User: The target is UPF0102 protein UY78_C0012G0010, from Bacteria.

Target sequence: MPSPKRQIGDLGEGVACKYLETKGFRILERNYLRKWGEIDIVAEKAKTLYFVEVKTVSREPREMAASPISRGEPGSGHRPEENVHYRKVQRLRRAIQTYILDRKIKDSQEWQFDIVCVYLDEANKKAKVEVLENIIL

Starting antibody Fv: VH: QITLKESGPTLVKPTQTLTLTCTVSGFSVSRHGVNWIRQPPGKALEWLGVIYSNDYKYYNAAFMSRLTITKDNSKNQVVLTMNNMDPVDTATYYCARDSLPSLPGGFAYWGQGTLVTVSS VL: DIQMTQSPSSLSASVGDRVTITCKASQDIEDYLAWYQQKPGKAPKLLIYDASRRFTGVPDRFSGSGYGTDFTFTISSLQPEDIATYFCQQNDDIPLTFGQGTKLEIK

Folding the sequences together gives this model.
């Protein structure tokens, strides 16, 4: 059996895909993996390509809005934890670049990066989805 | 065609504040980040910091107490401000584009650079 | 900070020679390494990124290899126009850091 943590992640990604499909997205790929990074979901809607990271939690934490990249906080950049975020963003940028080259995506292709937050309430068998759209990397 | 150009004073006295402007064309600072890098004469390049399209910034910790990077989207400009200049800050200052999705793992587009001399 | 140690500091070679320059990182940077060419009074030009990938328009005689801490840059057949200083640069973590350069001269 997969670990409890892996099972929660698999459930969250499934919820995210179903949510996206109900919103008119077509899922192109899941779990695009390279040595340096991964893209959880690649989807398409209205001739726009969506690179999606899925974040899954067992309950609703406030911390989802605290990402320096997703919030764009001005003047920030002097905190020690920002080095960790820099490396993560670099790997994400590289994964997206690699996908574009591997799939021979044209330079004219519109694309954006989204974060889909999935909040699982396993006790009540419910899920809540929040989307942070068009994160500028 | 993508271009960047640094402008500002070429001579600064010790303790004064340096202000350099990077004016770009062929892309928008509202969509692409810009880095500042300097090169003291005969020495290695030193990365100073970056400002991204969403105004998020990273600074080199060695300079961050006296360094500020800002931008003006309407003018397509990025501004470097460095306080308390010293003769060791004499260098050629460059701006360089940071971009997506085709970002190489390095800097592909640089300005021509501007030499700033700090002396009495 | 990640220190980039480059060797040799200068090199003299003849047209047609194979030239090799090395760069060592003070910690594992995977393949987050770039190589630049810089001519006097000019901005650096990107040659190699991700340790081994040639940037668009860069001649085939330029190549790079390595992973982790030890990296090599090679010019397979030196041309007169290759007189320049060559730098490595890591982009794994901030501050981004550069090697001190290798000055390449033609005999």
């Amino acid at each position: 059996m997969p670990s409890p943590k892996r099972q929660i992640g698999d459930l969250g990604e499934g919820v995210a895909c179903k949510y996206l499909e109900t919103k008119g997205f077509r899922i192109l790929e899941r779990n695009y993996l390279r040595k340096w990074g991964e893209i959880d979901i690649v989807a398409e809607k209205a001739k726009t390509l969506y690179f999606v990271e899925v974040k899954t939690v067992s309950r609703e934490p406030r911390e989802m809005a605290a990402s320096p990249i997703s919030r764009g906080e001005p003047g920030s950049g002097h905190r020690p934890e920002e080095n960790v975020h820099y490396r993560k963003v670099q790997r994400l940028r590289r994964a997206i670049q690699t996908y574009i080259l591997d799939r021979k995506i044209k330079d004219s292709q519109e694309w954006q990066f989204d974060i889909v937050c999935v909040y699982l309430d396993e006790a009540n068998k419910k899920a809540k989805v929040e989307v942070l759209e068009n994160i500028i990397l | 065609q993508i271009t960047l150009k640094e402008s500002g004073p070429t001579l600064v006295k010790p303790t004064q504040t340096l202000t350099l402007t990077c004016t770009v064309s062929g892309f928008s600072v509202s969509r692409h980040g810009v880095n500042w890098i300097r090169q003291p004469p005969g020495k290695a390049l030193e990365w100073l910091g970056v400002i991204y399209s969403n105004d998020y910034k990273y600074y080199n910790a060695a300079f961050m107490s006296r360094l500020t990077i800002t931008k003006d989207n309407s003018k397509n400009q990025v501004v470097l401000t460095m306080n308390n200049m010293d003769p060791v800050d004499t260098a050629t200052y460059y701006c360089a584009r940071d971009s997506l999705p085709s970002l190489p793992g390095g800097f592909a587009y640089w300005g021509q650079g501007t030499l700033v001399t700090v002396s009495s | 900070d990640i220190q980039m140690t480059q060797s040799p500091s200068s090199l003299s070679a003849s047209v047609g020679d194979r030239v090799t320059i090395t760069c060592k990182a003070s910690q594992d940077i995977e393949d987050y390494l770039a190589w630049y060419q810089q001519k006097p009074g000019k901005a650096p030009k990107l040659l190699i990124y991700d340790a081994s990938r040639r940037f668009t328009g860069v001649p085939d005689r330029f190549s790079g290899s390595g992973y982790g801490t030890d990296f090599t840059f090679t010019i397979s057949s030196l041309q007169p126009e290759d007189i320049a200083t060559y730098f490595c640069q890591q982009n794994d973590d901030i501050p981004l850091t550069f090697g001190q350069g290798t000055k390449l001269e033609i005999k």

All structures and binding changes here are computed predictions, not laboratory measurements.

In the first trial, numbering each chain sequentially, can heavy-chain p.Lys57Leu with p.Leu100Glu be regarded as beneficial?

Advisor: No, the pair is predicted to be inconsequential. Heavy-chain position 57 loses its faint contact with target Gly75 and Ser76. Leu100 rests against target Arg93 and Trp111, whereas Glu100 only grazes Arg93 in a shifted pose, forming no salt bridge. The starting design remains the current lead.

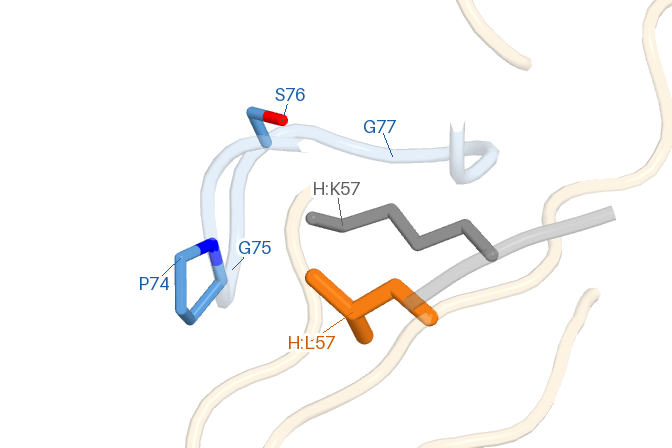
Heavy-chain p.Lys57Leu, with the old side chain gray, the new one orange, and target Pro74 through Gly77 blue. Here and below, any dashes link polar atoms that lie close in one sampled model; the discussion ignores those that don't recur across predictions.

User: Could you say whether heavy-chain p.Tyr58Phe is favourable?

Advisor: It is predicted to be neutral. Either ring lies against target Tyr86, suggesting that the hydroxyl at this CDR-H2 position adds little. The mutation is not kept.

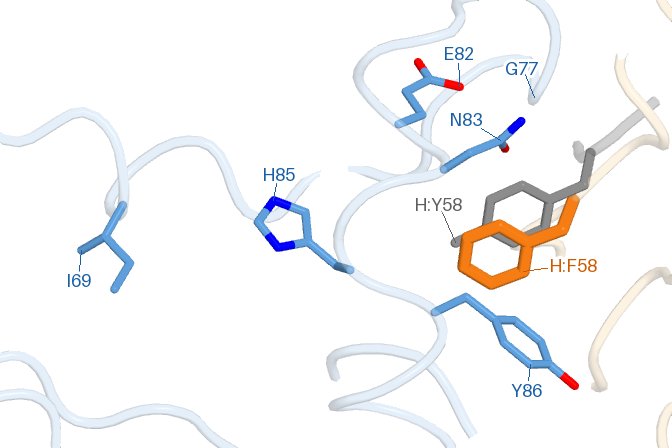
Heavy-chain p.Tyr58Phe near target Glu82, Asn83, His85 and Tyr86.

User: Heavy-chain p.Lys57His: good idea or bad idea?

Advisor: Neither, really, as modelled binding holds steady. A glancing contact with target Gly75 becomes a hydrogen bond between backbones, which needs no particular side chain. The current lead stands.

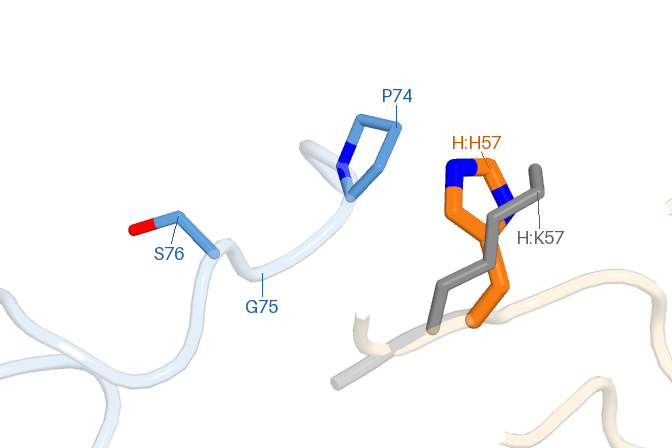
Heavy-chain p.Lys57His beside target Pro74, Gly75 and Ser76.

User: Would heavy-chain p.Pro104Val with light-chain p.Asn91Ser make binding worse or better?

Advisor: Better, by prediction. In CDR-H3, Val104 brushes target Arg93 where proline brushes Gln97, while light-chain position 91 stays loosely beside target Tyr86 and Gln90.

Neighbouring heavy-chain Leu103 gains packing against target Ile96 and a backbone hydrogen bond to Arg93, although heavy-chain Asp98 loses its salt bridge to that arginine. Removing the rigid proline may let the loop settle, but neither mutation is tested alone. Both enter the current lead.

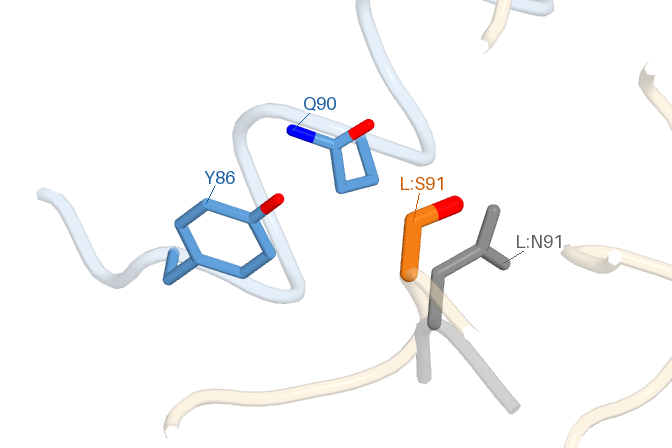
Light-chain p.Asn91Ser with target Tyr86 and Gln90.

User: Does heavy-chain p.Gly33Glu push affinity up or down?

Advisor: Down, and sharply, in the prediction. Neither residue at this CDR-H1 position holds a steady target contact. The pose shifts, and heavy-chain Leu103 loses its packing against target Ile96 and its backbone hydrogen bonds to Arg93 and Gln97. A larger, charged side chain may fit poorly in these surroundings. The current lead is unchanged.

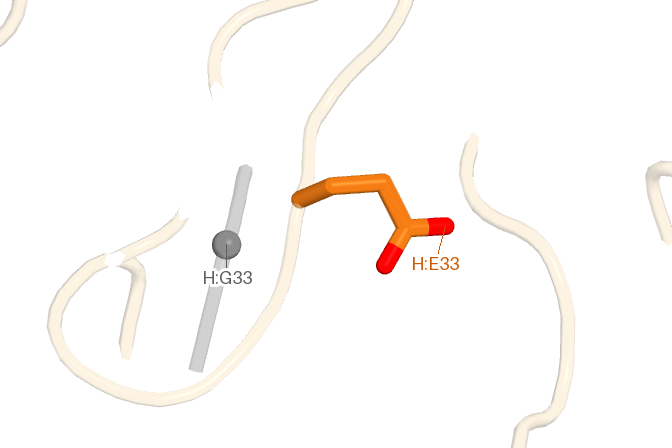
Heavy-chain p.Gly33Glu, with no target residue near enough to draw.

User: With heavy-chain p.Tyr52Met plus light-chain p.Tyr32Asn and p.Arg53Leu, is this a worse binder than the current lead?

Advisor: Yes, it is predicted to bind worse. Light-chain Tyr32, in CDR-L1, lies against target Gln90, Arg91 and Arg94, whereas asparagine offers only a hydrogen bond to Arg94. As the pose moves, heavy-chain position 52 switches from target Ile136 to Arg93, and light-chain position 53 loses its slight contact with target Gln97 and Leu101. Losing broad aromatic surfaces is a plausible cause, but the effects cannot be separated. None is kept.

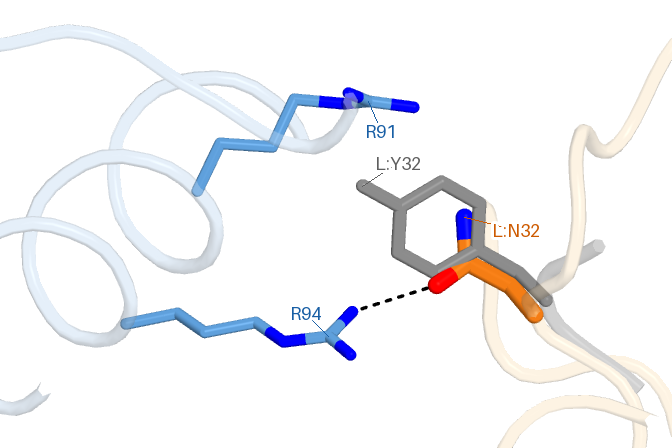
Light-chain p.Tyr32Asn near target Arg91 and Arg94, with the old binder laid onto the new pose.

User: Can light-chain p.Leu96Trp be regarded as beneficial?

Advisor: No, it is predicted to be severely detrimental. Leu96, in CDR-L3, sits against target Tyr86, and the tryptophan variant cannot be placed reliably on the target. The bulky ring may not fit, though there are no dependable contacts to confirm that. Leucine stays.

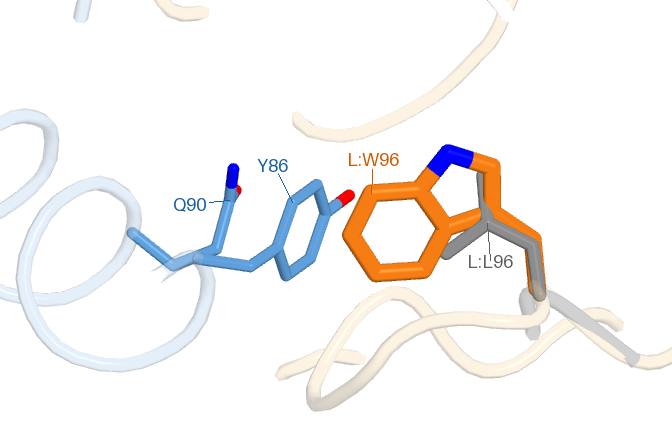
Light-chain p.Leu96Trp laid onto the earlier design's pose, beside target Tyr86 and Gln90.

User: Is heavy-chain p.Asn54Asp with light-chain p.Asp92Tyr and p.Asp93Asn a favourable change?

Advisor: No, it is computed to be strongly unfavourable. Heavy-chain Asp54, in CDR-H2, gains a salt bridge to target Arg71, and light-chain Asn93 hydrogen-bonds to target Arg87. However, light-chain position 92 trades salt bridges with target Arg87 and Arg91 for packing against Arg87. Heavy-chain Tyr52 and Pro101 also lose their respective contacts with target Ile136 and Trp111. No single mutation can be blamed, and all are dropped.

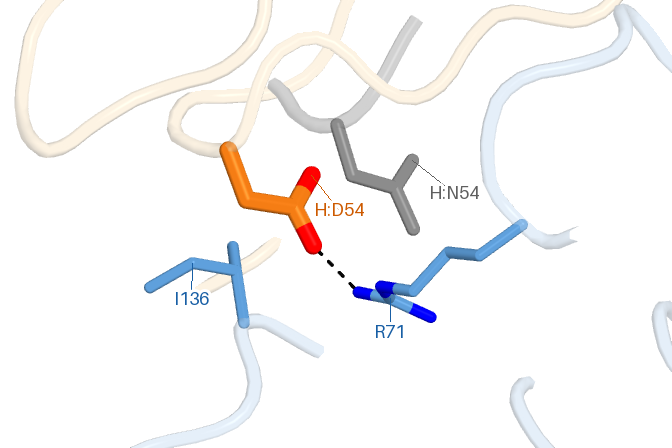
Heavy-chain p.Asn54Asp with target Arg71 and Ile136.

User: Heavy-chain p.Asp98Val and p.Pro101Lys with light-chain p.Asp92Tyr: good idea or bad idea?

Advisor: Good idea, as predicted affinity rises. In CDR-H3, position 98 has no stable target contact before or after, while position 101 moves from target Trp111 to Leu101. Heavy-chain Arg31 gains hydrogen bonds to target Gln112 and the Trp111 backbone.

Light-chain Tyr92 again gives up the salt bridges to lie against target Arg87, so that loss is tolerable in this combination. A reshaped CDR-H3 may explain the gain, but the trial isolates nothing. All three join the current lead.

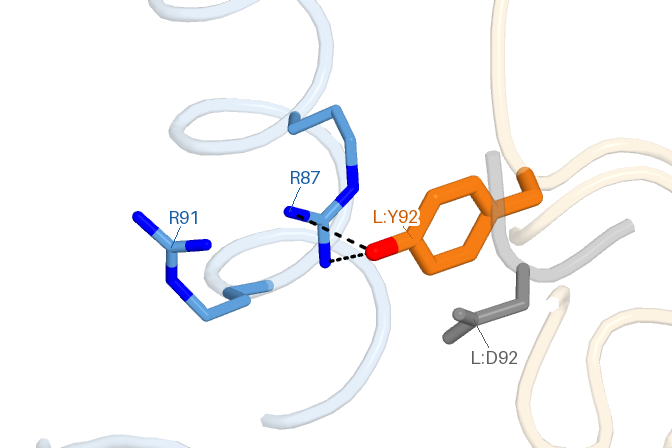
Light-chain p.Asp92Tyr beside target Arg87 and Arg91.

User: Would heavy-chain p.Gly33Glu make this current lead worse or better?

Advisor: Better, the prediction says. Where glycine makes no lasting contact, Glu33 now forms a salt bridge with target Arg93, replacing heavy-chain Tyr52 as its partner. Heavy-chain Asn54 and Tyr56 also settle against target Ile136.

This reverses the mutation's earlier result. Perhaps removing heavy-chain Asp98 relieves repulsion between acids, or the altered CDR-H3 makes room. Glu33 is carried forward.

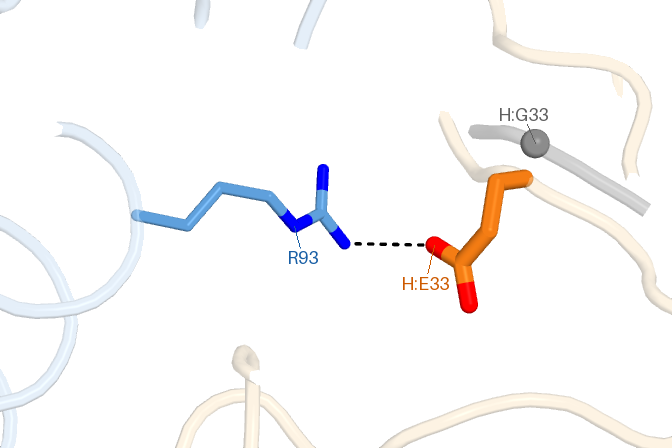
Heavy-chain p.Gly33Glu with target Arg93.

User: Do heavy-chain p.Glu33Gly and p.Tyr58Phe with light-chain p.Ser91Asp push affinity up or down?

Advisor: Down, as modelled. Heavy-chain Phe58 touches target Asn83 and Val89 as well as Tyr86, and light-chain Asp91 adds hydrogen bonds to target Tyr86 and Gln90. But the salt bridge to target Arg93 disappears, and heavy-chain Ser99 and Tyr109 let go of target Asp107. Given the previous trial, losing Glu33 is a likely contributor. The current lead stands.

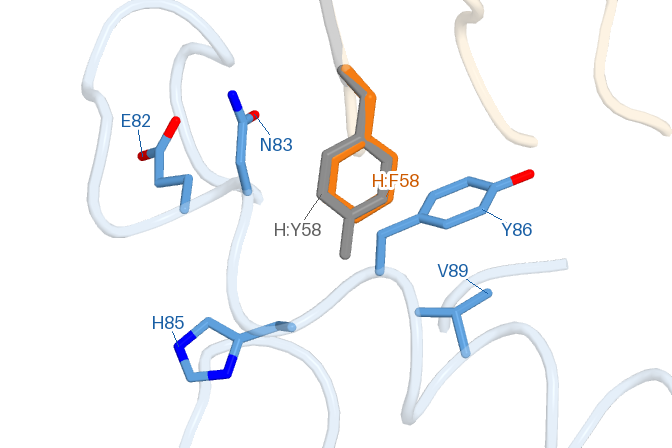
Heavy-chain p.Tyr58Phe near target Asn83, Tyr86 and Val89, with the old binder laid onto the new pose.

User: Is the binder worse after heavy-chain p.Lys101Leu?

Advisor: No, it is expected to bind about the same. Both side chains lean on target Leu101, which suggests that lysine serves here through its hydrocarbon stem rather than its charge. Lysine is retained.

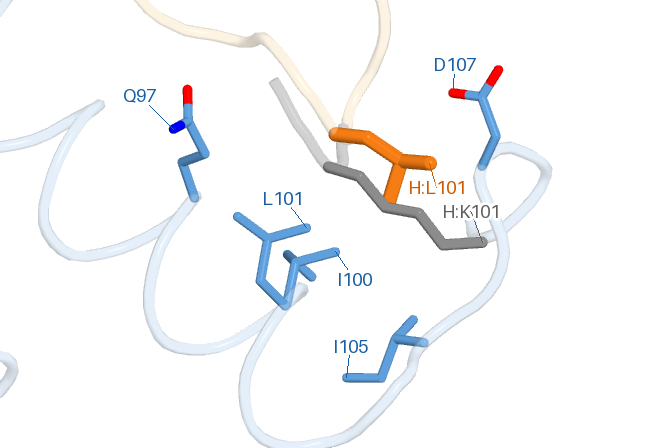
Heavy-chain p.Lys101Leu among target Gln97, Ile100, Leu101, Ile105 and Asp107.

User: Can heavy-chain p.Arg31Tyr be regarded as beneficial?

Advisor: Yes, it is predicted to be beneficial. In CDR-H1, Arg31 forms a salt bridge with target Glu110 and a hydrogen bond with Gln112. Tyrosine instead spreads across target Thr48, Glu110 and Trp111, and its backbone hydrogen-bonds to Trp111. Adjacent heavy-chain His32 gains a hydrogen bond to the backbone of target Gln109. This patch seems to suit a broad ring better than a flexible, charged side chain. Tyr31 enters the current lead.

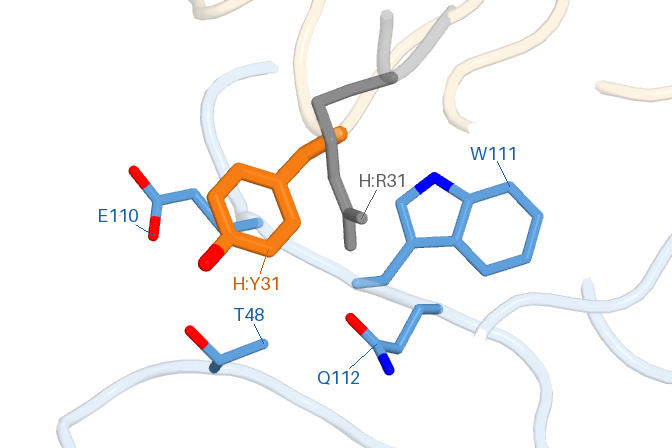
Heavy-chain p.Arg31Tyr with target Thr48, Glu110, Trp111 and Gln112.

User: Could you say whether heavy-chain p.Leu103Gln is favourable?

Advisor: It is predicted to be highly unfavourable. Leu103, in CDR-H3, nestles among target Arg93, Ile96, Gln97 and Trp111. Glutamine keeps most of these contacts and adds a hydrogen bond to Arg93, but loses Ile96. Burying a polar amide in this largely nonpolar pocket probably costs more than the bond returns. Leucine stays.

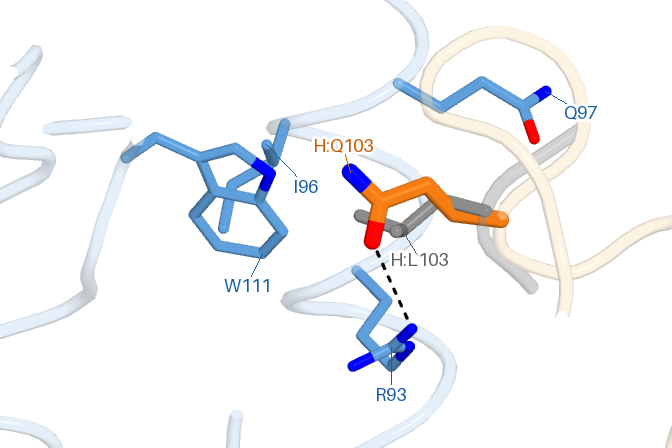
Heavy-chain p.Leu103Gln among target Arg93, Ile96, Gln97 and Trp111.

User: Which design is best overall?

Advisor: The one carrying heavy-chain p.Arg31Tyr, p.Gly33Glu, p.Asp98Val, p.Pro101Lys and p.Pro104Val, with light-chain p.Asn91Ser and p.Asp92Tyr. It is predicted to bind far better than the start, with a confidently modelled interface.

Its sequence: VH: QITLKESGPTLVKPTQTLTLTCTVSGFSVSYHEVNWIRQPPGKALEWLGVIYSNDYKYYNAAFMSRLTITKDNSKNQVVLTMNNMDPVDTATYYCARVSLKSLVGGFAYWGQGTLVTVSS VL: DIQMTQSPSSLSASVGDRVTITCKASQDIEDYLAWYQQKPGKAPKLLIYDASRRFTGVPDRFSGSGYGTDFTFTISSLQPEDIATYFCQQSYDIPLTFGQGTKLEIK

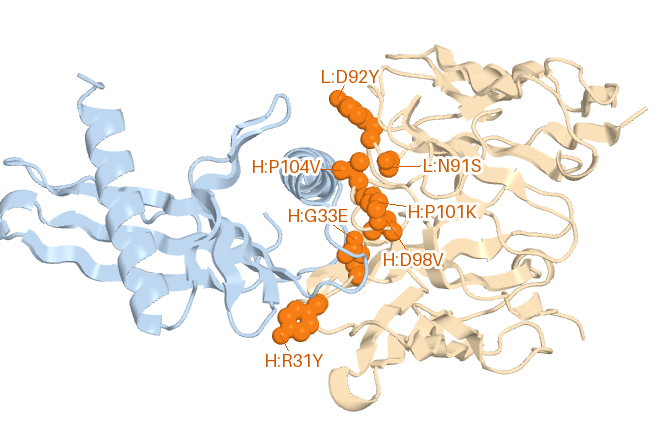
The whole final complex, with the target pale blue, the binder pale orange, and side chains that differ from the start as orange spheres.

User: What does this target want from a binder?

Advisor: On the heavy chain, the predictions favour nonpolar Leu103 against target Ile96 and Trp111, aromatic Tyr31 over target Thr48 and Glu110, and acidic Glu33 facing target Arg93. That acid helps only in the background containing heavy-chain Val98 and Lys101 and light-chain Tyr92. Heavy-chain position 58 accepts tyrosine or phenylalanine, and 101 accepts lysine or leucine.

On the light chain, the favoured design pairs Glu30 with target Arg91, and Asp31 and Asp50 with target Arg94, though no trial tests those acids.

The predictions argue against a polar amide at heavy-chain 103, a bulky tryptophan at light-chain 96 and, less certainly, removing the rings at heavy-chain 52 and light-chain 32 together.